Side-chain replacements in a minibinder against a predicted acyl dehydratase

The target was a predicted acyl dehydratase from Bacteroidota, or possibly one domain of it. Its site lay across several β-strands and the neighbouring loops.

Target sequence: MNKFISKLNEGDTYHELFSYSQKDVDNFAEISGDKNPIHLDEVYASKSIFGRRIVHGYLGTSIFSKVFATNFPGEGTIYLKQDLKFLKPMYADQQYKAYFLVKDIRLNKHRALVLTEIFDSDATLVVSGEALIQNRNFII

The starting design was a 66-residue minibinder with two helices and a trailing loop: QEEEYSLKEALRAIFDATNYLQSFYDSNDDLSPSTKKAIQSYIKDLDRLFYKYRKEVYKDSDYAYV

In silico complex, binder last:
């Protein structure tokens, strides 16, 4: 997989495997203030429909921000818009796959419309969505 | 009826294969440059195939709480 590109093109794809720890979840709760016990309290979560603690939806999807800024397309990305559907829960210490497809390019504004999805290790779609990004370095 | 050879099962096989190939690539520094290039090319092609057909199989489901 080429993690470093010279330019972003319509139809380009990328994927990245990732996981978050419970420590990551605890830290996100502290930083964001989202201390819903469904993320933090195992006894509380064990009584829920999920049966265990779940990762915050926005922590889970923060992988998109990381990828746009690092490998696809890279440095200089400005995040303009994100549409998200949270379809299934994510759990700590499990492997997920972030998936990217460039749907459309507007060169005059250095912008790309990018499909952003997350799949679990069973190839089940857990997050769907779409981002609008700007990058004067790679959308040329 | 072709349940055991469904599009969903084919896409799952592609998904699993790309995960394995990526892990193999990342963990094996001894591969020749030509072998590394070939594996990257196959991963890219398999990802494109997965993307092309996954919408025919994966539909929206009930929303999870966040």
């Amino acid at each position: 997989m080429n993690k470093f590109i010279s330019k972003l093109n319509e139809g380009d794809t990328y994927h990245e495997l990732f996981s978050y720890s419970q420590k990551d979840v605890d830290n996100f709760a502290e930083i964001s203030g989202d201390k819903n016990p469904i993320h933090l309290d195992e006894v509380y979560a064990s009584k829920s429909i999920f049966g265990r603690r779940i990762v915050h939806g926005y922590l889970g999807t923060s992988i998109f921000s990381k990828v746009f800024a690092t490998n696809f397309p890279g440095e200089g990305t400005i995040y303009l818009k994100q549409d998200l559907k949270f379809l299934k829960p994510m759990y700590a210490d499990q492997q997920y796959k972030a998936y990217f497809l460039v749907k459309d390019i507007r060169l005059n504004k250095h912008r790309a419309l990018v499909l952003t999805e997350i799949f679990d290790s069973d190839a089940t779609l857990v997050v769907s969505g779409e981002a609008l990004i700007q990058n004067r370095n790679f959308i040329i | 009826q072709e349940e055991e050879y469904s599009l969903k099962e084919a896409l799952r096989a592609i998904f699993d294969a790309t995960n394995y190939l990526q892990s193999f690539y990342d963990s094996n520094d001894d591969l020749s440059p030509s072998t590394k290039k070939a594996i990257q090319s196959y991963i890219k092609d398999l990802d494109r195939l997965f993307y092309k057909y996954r919408k025919e199989v994966y539909k929206d489901s009930d929303y999870a709480y966040v």

All structures and outcomes here were computed, so each verdict reflects a predicted interface and not a measured affinity. Each trial altered the best binder so far, called the incumbent, and replacements were carried forward only where stated.

1. Tyr51→Val shrank an aromatic residue in the binder's second helix. The starting design could not be placed reliably on the target, so the tyrosine's partners were unknown. For this binder, the replacement was predicted to be about binding-neutral. The variant's position was uncertain too, leaving no contacts to interpret.

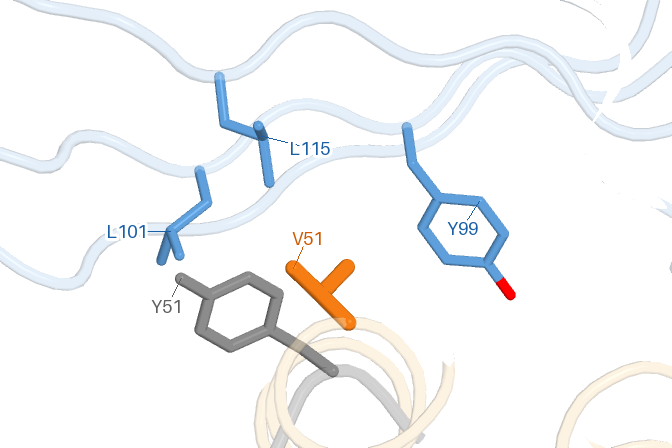
Tyr51→Val near target Tyr99, Leu101 and Leu115, with the old side chain gray, the new one orange and target residues blue. Dashes in these pictures mark polar contacts in a single prediction; some don't hold up in repeat predictions, and the text doesn't count them.

2. Asp47→Trp + Arg54→Val exchanged two charged second-helix residues, neither with known partners, for hydrophobic ones. The pair hurt predicted binding. No dependable pose emerged to show why.

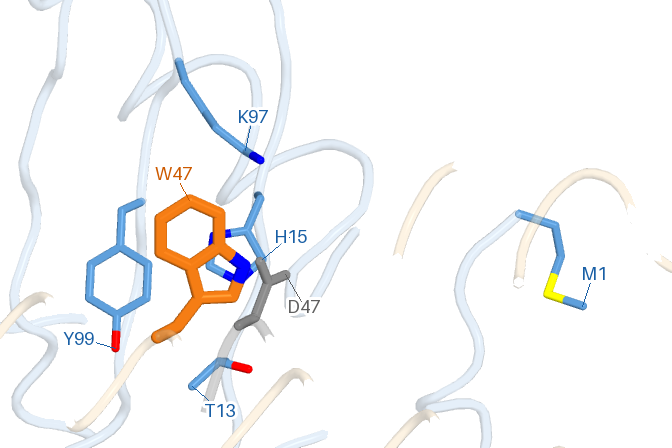
Asp47→Trp near target Thr13, His15, Lys97 and Tyr99.

3. Arg12→Glu + Asn19→Thr reversed a charge and introduced a branched side chain in the first helix, where contacts were also undefined. Engineered into the incumbent, the replacements roughly preserved modelled binding. The binder's placement stayed unresolved.

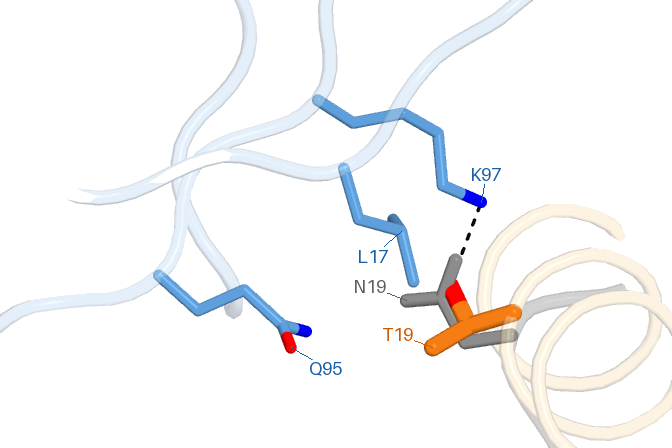
Asn19→Thr near target Leu17, Gln95 and Lys97.

4. Tyr65→Thr removed a ring with no established partner from the trailing loop. Next to the incumbent, the variant was predicted to bind about equally well. It still lacked a credible pose.

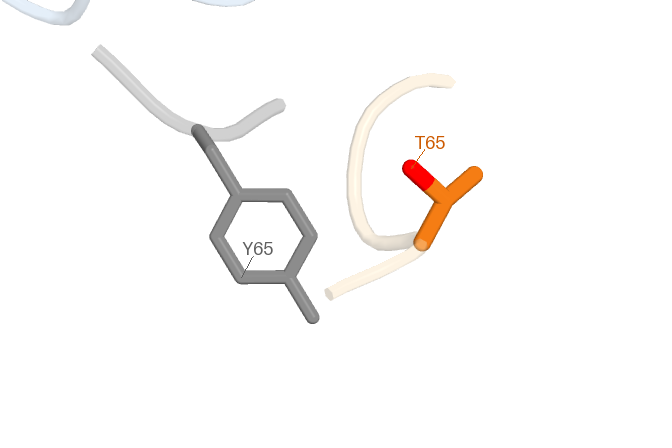
Tyr65→Thr, with the old binder laid onto the new pose and no target residue close enough to draw.

5. Phe50→Tyr + Tyr58→Glu + Asp60→Asn added a hydroxyl to the second helix, and removed a ring and moved a negative charge in the loop. The original contacts were unknown. Computed affinity for the target worsened. Without a trustworthy complex, the loss went unexplained.

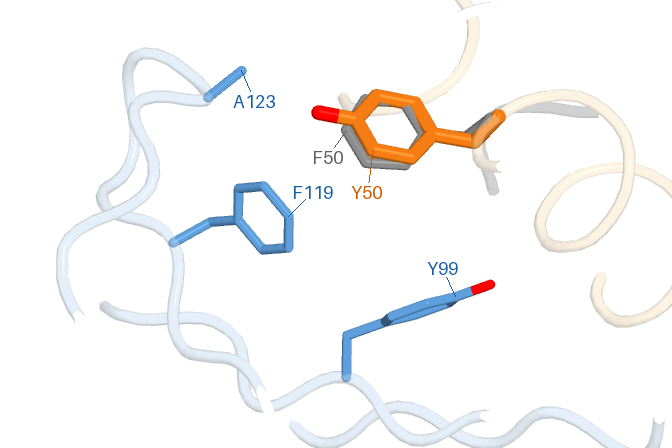
Phe50→Tyr near target Tyr99, Phe119 and Ala123.

6. Tyr65→Asp put an acid in place of the loop tyrosine, whose surroundings remained uncertain. For this binder, the change was essentially neutral in the prediction. Like threonine, aspartate left the pose unsettled.

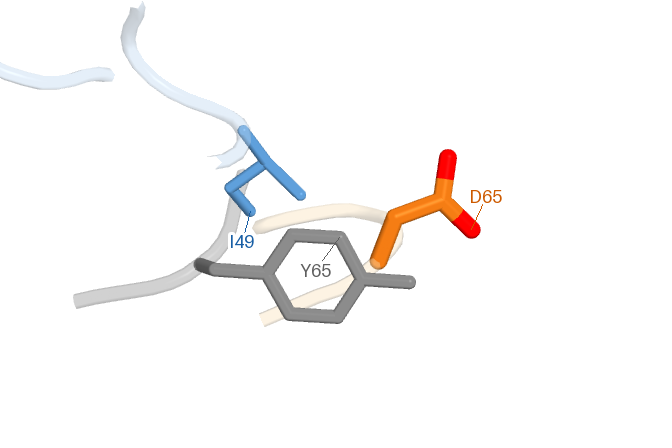
Tyr65→Asp near target Ile49, with the old binder laid onto the new pose.

7. Lys44→Gln + Asp47→Asn turned two charged second-helix residues, with no assignable contacts, into neutral amides. Together they helped predicted binding, and the variant became the incumbent. A well-defined pose appeared. Gln44 hydrogen-bonded to the backbone and side chain of target Thr13, while Asn47 bonded to target Thr13 and His15 and rested against Tyr99. Amides both donate and accept hydrogen bonds, which probably suited this polar stretch of strand, although neither replacement was tested alone.

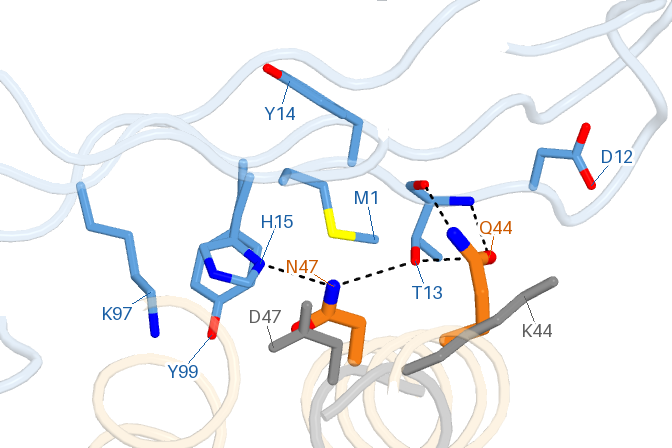
Lys44→Gln + Asp47→Asn near target Asp12, Thr13, His15 and Tyr99.

8. Phe15→Ile + Tyr25→Gln + Gln40→Glu altered both helices. Phe15 had lain against target Lys97, Phe119, Ser121 and Ala123, with its backbone hydrogen-bonded to Lys97, while the other two had no steady partners. Built into the incumbent, the replacements loosened modelled binding. The pose became uncertain again. Branched isoleucine may have fitted poorly where the ring had been, but the other changes could also have contributed.

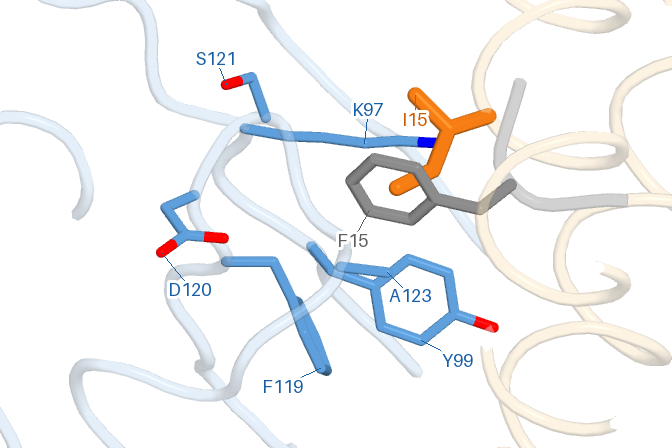
Phe15→Ile near target Lys97, Phe119, Ser121 and Ala123.

9. Phe15→Met changed only the ring lying against target Lys97, Phe119, Ser121 and Ala123. Next to the incumbent, the variant was predicted to bind far better, and it was carried forward. Methionine touched target Tyr99 in place of Phe119 and kept the other contacts. Binder Lys8 and Gln22 gained hydrogen bonds to target Thr124 and His15, respectively, while binder Arg12 lost one to the backbone of target Ser121. A flexible, unbranched hydrophobic side chain plausibly let the whole helix settle better.

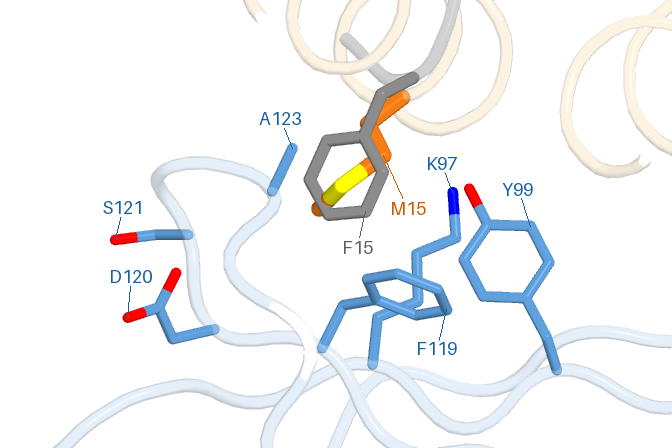
Phe15→Met near target Lys97, Tyr99, Phe119 and Ala123.

10. Thr18→Ser removed a methyl group from a first-helix residue that had leaned on target His15 and hydrogen-bonded to Lys97. Computed affinity worsened sharply. Serine formed hydrogen bonds to both target residues, but the packing against His15 disappeared, as did the bond from the binder's Met15 backbone to target Lys97. The methyl may have helped seat the helix in a way that an added polar contact could not replace.

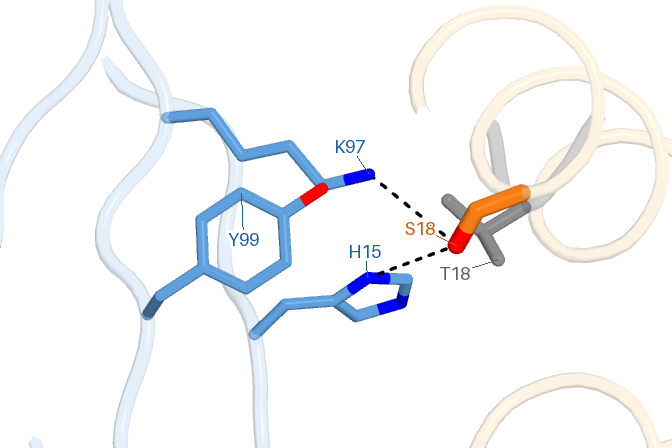
Thr18→Ser near target His15, Lys97 and Tyr99.

11. Gln40→Phe replaced a second-helix residue that had only grazed target Met1 and Asn2. For this binder, it was predicted to help binding, and it was kept. The ring met target Ile5, and binder Tyr25 came against target Phe4. The gain probably came from covering this hydrophobic patch near the target's N-terminus.

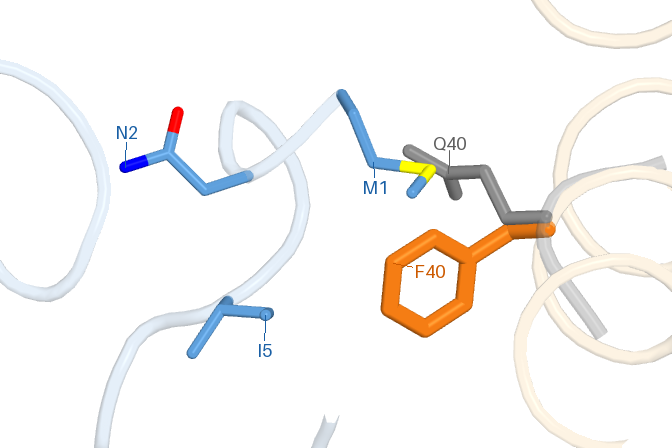
Gln40→Phe near target Met1, Asn2 and Ile5.

12. Arg12→Lys + Pro33→Glu + Tyr65→Thr spanned both helices and the loop. Arg12 had formed a salt bridge with target Asp122, Pro33 had no regular partner, and Tyr65 had touched target Lys88. The combination helped modelled binding and became the incumbent. Lys12 stayed against target Asp122 but traded the salt bridge for a hydrogen bond to the Ser121 backbone. Glu33 formed a salt bridge with target Lys3, and Thr65 made no lasting contact. Binder Lys36 also approached target Lys3, so the new acid may have offset their repulsion, though no single replacement could be credited.

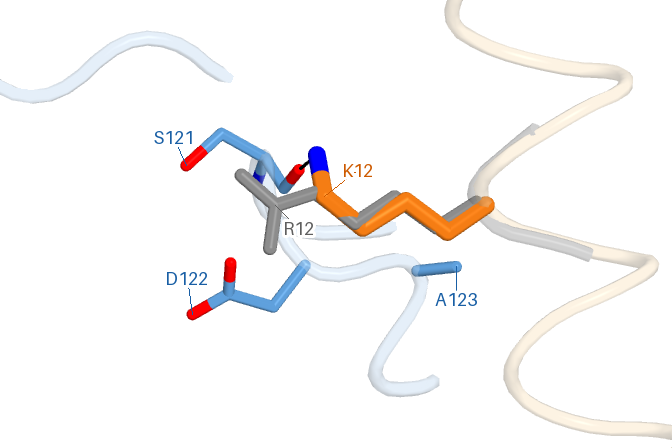
Arg12→Lys near target Ser121, Asp122 and Ala123.

13. Lys37→Arg + Ser61→Ala + Ala64→Gly changed the second helix and the loop. Lys37 had rested on target Phe4, Ser61 had brushed target Lys85, Leu87, Leu125 and Ser128, and Ala64 had no steady partner. Engineered into the incumbent, the set roughly preserved predicted binding. Arg37 still met target Phe4 and the loop positions stayed peripheral, which likely explained the tolerance. Binder Met15 lost its backbone bond to target Lys97, suggesting that this loss alone did not explain trial 10.

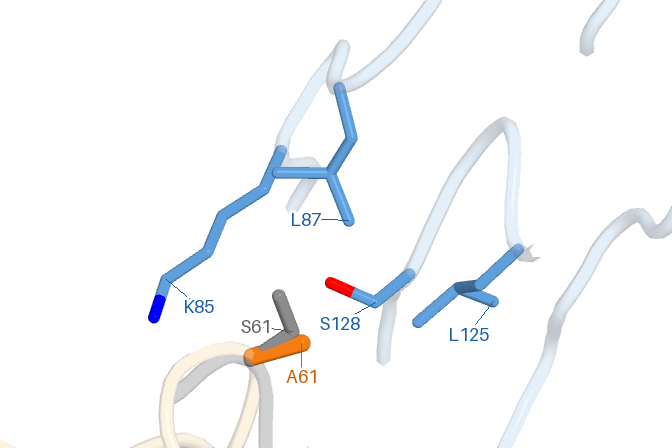
Ser61→Ala near target Lys85, Leu87, Leu125 and Ser128.

14. Asn47→Val + Tyr58→Phe + Tyr63→Trp altered three interface residues. Asn47 had hydrogen-bonded to target Thr13. Tyr58 had nestled against target Phe119, Thr124 and Leu125 while bonding to the backbones of Ala123 and Leu125, and Tyr63 had covered target Asp83, Lys85, Ser128 and Gly129. Next to the incumbent, the variant was predicted to bind far worse. Val47 and Phe58 kept the packing but not the hydrogen bonds, and Trp63 shifted toward target Leu87 and Leu125. The first helix also lost contacts with target Lys97. The missing polar groups were a likely cause, though their effects were not separated.

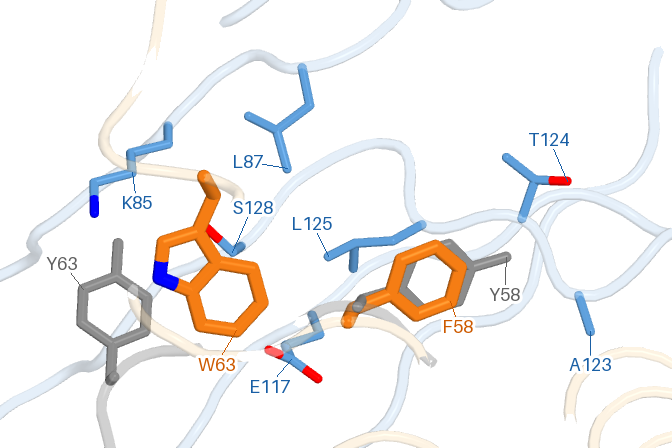
Tyr58→Phe + Tyr63→Trp near target Lys85, Leu87, Ala123 and Leu125, with the old binder laid onto the new pose.

15. Phe50→Gln + Tyr58→Asn replaced two rings with amides. Phe50 had lain against target Tyr99 and Phe119, and Tyr58 against target Phe119 and the Ala123–Leu125 loop. Computed affinity fell steeply. Gln50 kept both neighbours and added a hydrogen bond to target Lys97, but Asn58 scarcely reached target Leu125. Losing aromatic surface and the hold on that loop probably outweighed the new bond.

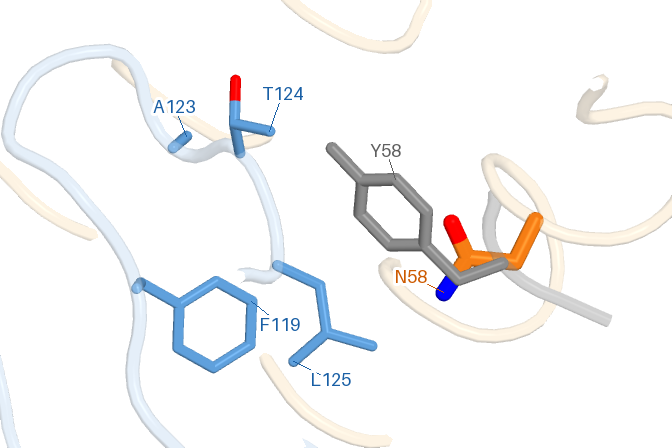
Tyr58→Asn near target Phe119, Ala123, Thr124 and Leu125.

16. Thr18→Ser + Tyr58→Asn shortened the residue bonded to target Lys97 and the one spanning target Phe119 and the adjacent loop. For this binder, the pair was predicted to hinder binding greatly. Ser18 only skimmed target His15 and Lys97. Asn58 did bond to the backbones of target Ala123 and Leu125 but missed Phe119, hinting that the ring mattered too. However, Thr18→Ser had been very costly alone, so the asparagine's share was unclear.

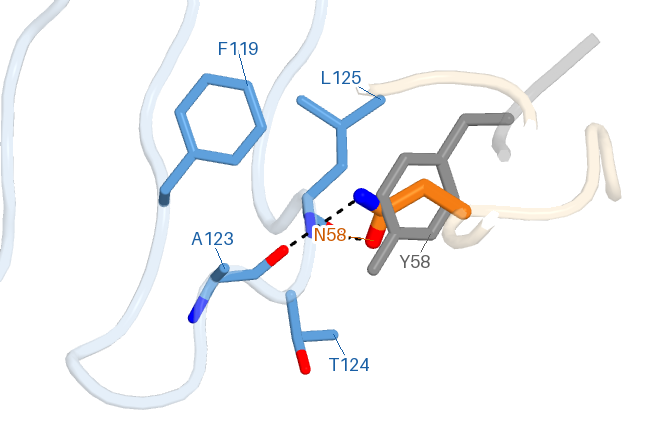
Tyr58→Asn beside target Phe119 and the Ala123–Leu125 segment.

17. Lys37→Arg revisited, by itself, the lysine resting on target Phe4. It left predicted binding about unchanged. Arginine met the same ring, presumably because either side chain offered a long aliphatic stem.

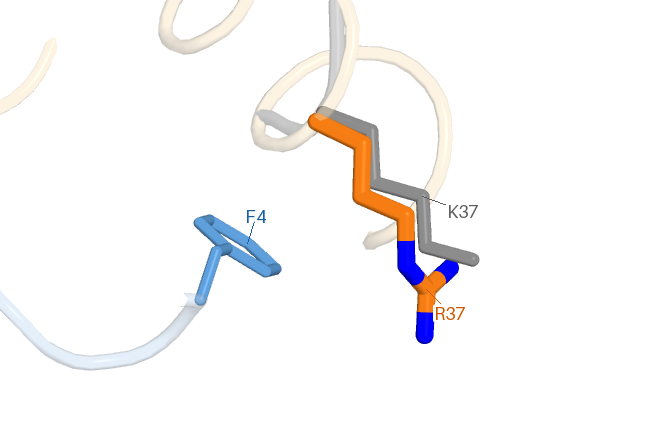
Lys37→Arg near target Phe4.

18. Lys37→Arg + Phe50→Asn changed the lysine beside target Phe4 and the ring against target Tyr99 and Phe119. Introduced into the incumbent, the pair loosened modelled binding. Arg37 kept its contact, but Asn50 reached only target Tyr99, and binder Met15 lost its hold on target Lys97. Since Lys37→Arg alone had been neutral, the likelier cause was the small, polar asparagine facing an aromatic patch.

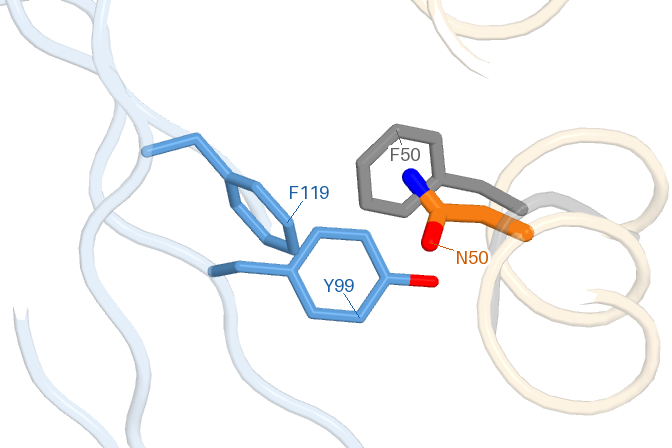
Phe50→Asn near target Tyr99 and Phe119.

The best design overall came from trial 12 and was predicted to bind far better than the start, with a confidently modelled interface. It carried Arg12→Lys + Phe15→Met + Pro33→Glu + Gln40→Phe + Lys44→Gln + Asp47→Asn + Tyr65→Thr.

Final sequence: QEEEYSLKEALKAIMDATNYLQSFYDSNDDLSESTKKAIFSYIQDLNRLFYKYRKEVYKDSDYATV

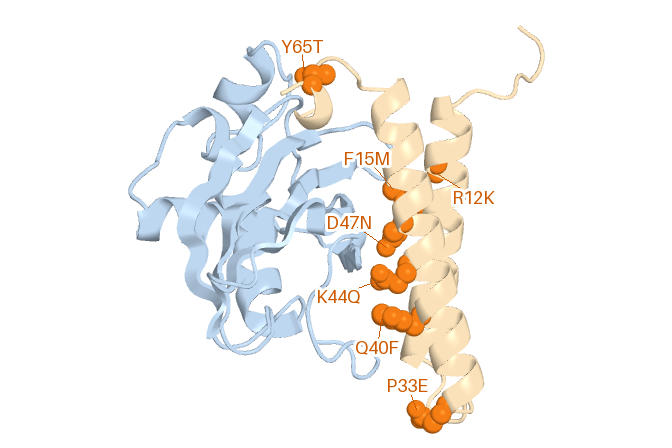
The final complex, with the target pale blue, the binder pale orange and side chains that differ from the start as orange spheres.

The clearest predicted preferences came from single replacements: flexible methionine at binder position 15 against target Lys97 and Tyr99, threonine over serine at 18 beside target His15 and Lys97, and phenylalanine at 40 against target Ile5. Combined replacements favored amides at binder positions 44 and 47 for hydrogen bonding to target Thr13. They also favored keeping binder Phe50 over target Tyr99 and Phe119, and binder Tyr58, whose ring met target Phe119 while its hydroxyl reached the loop backbone.

At the edges, binder Lys12 and Glu33 belonged to a favorable combination, and position 37 accepted lysine or arginine. The final model also set binder Tyr51 against target Leu101 and Leu115 and paired binder Arg54 with target Glu117, though neither was varied once the pose was defined. The predictions argued against shortening binder Thr18, trading the rings at 50 and 58 for smaller polar groups, or stripping the hydrogen-bonding groups from 47 and 58.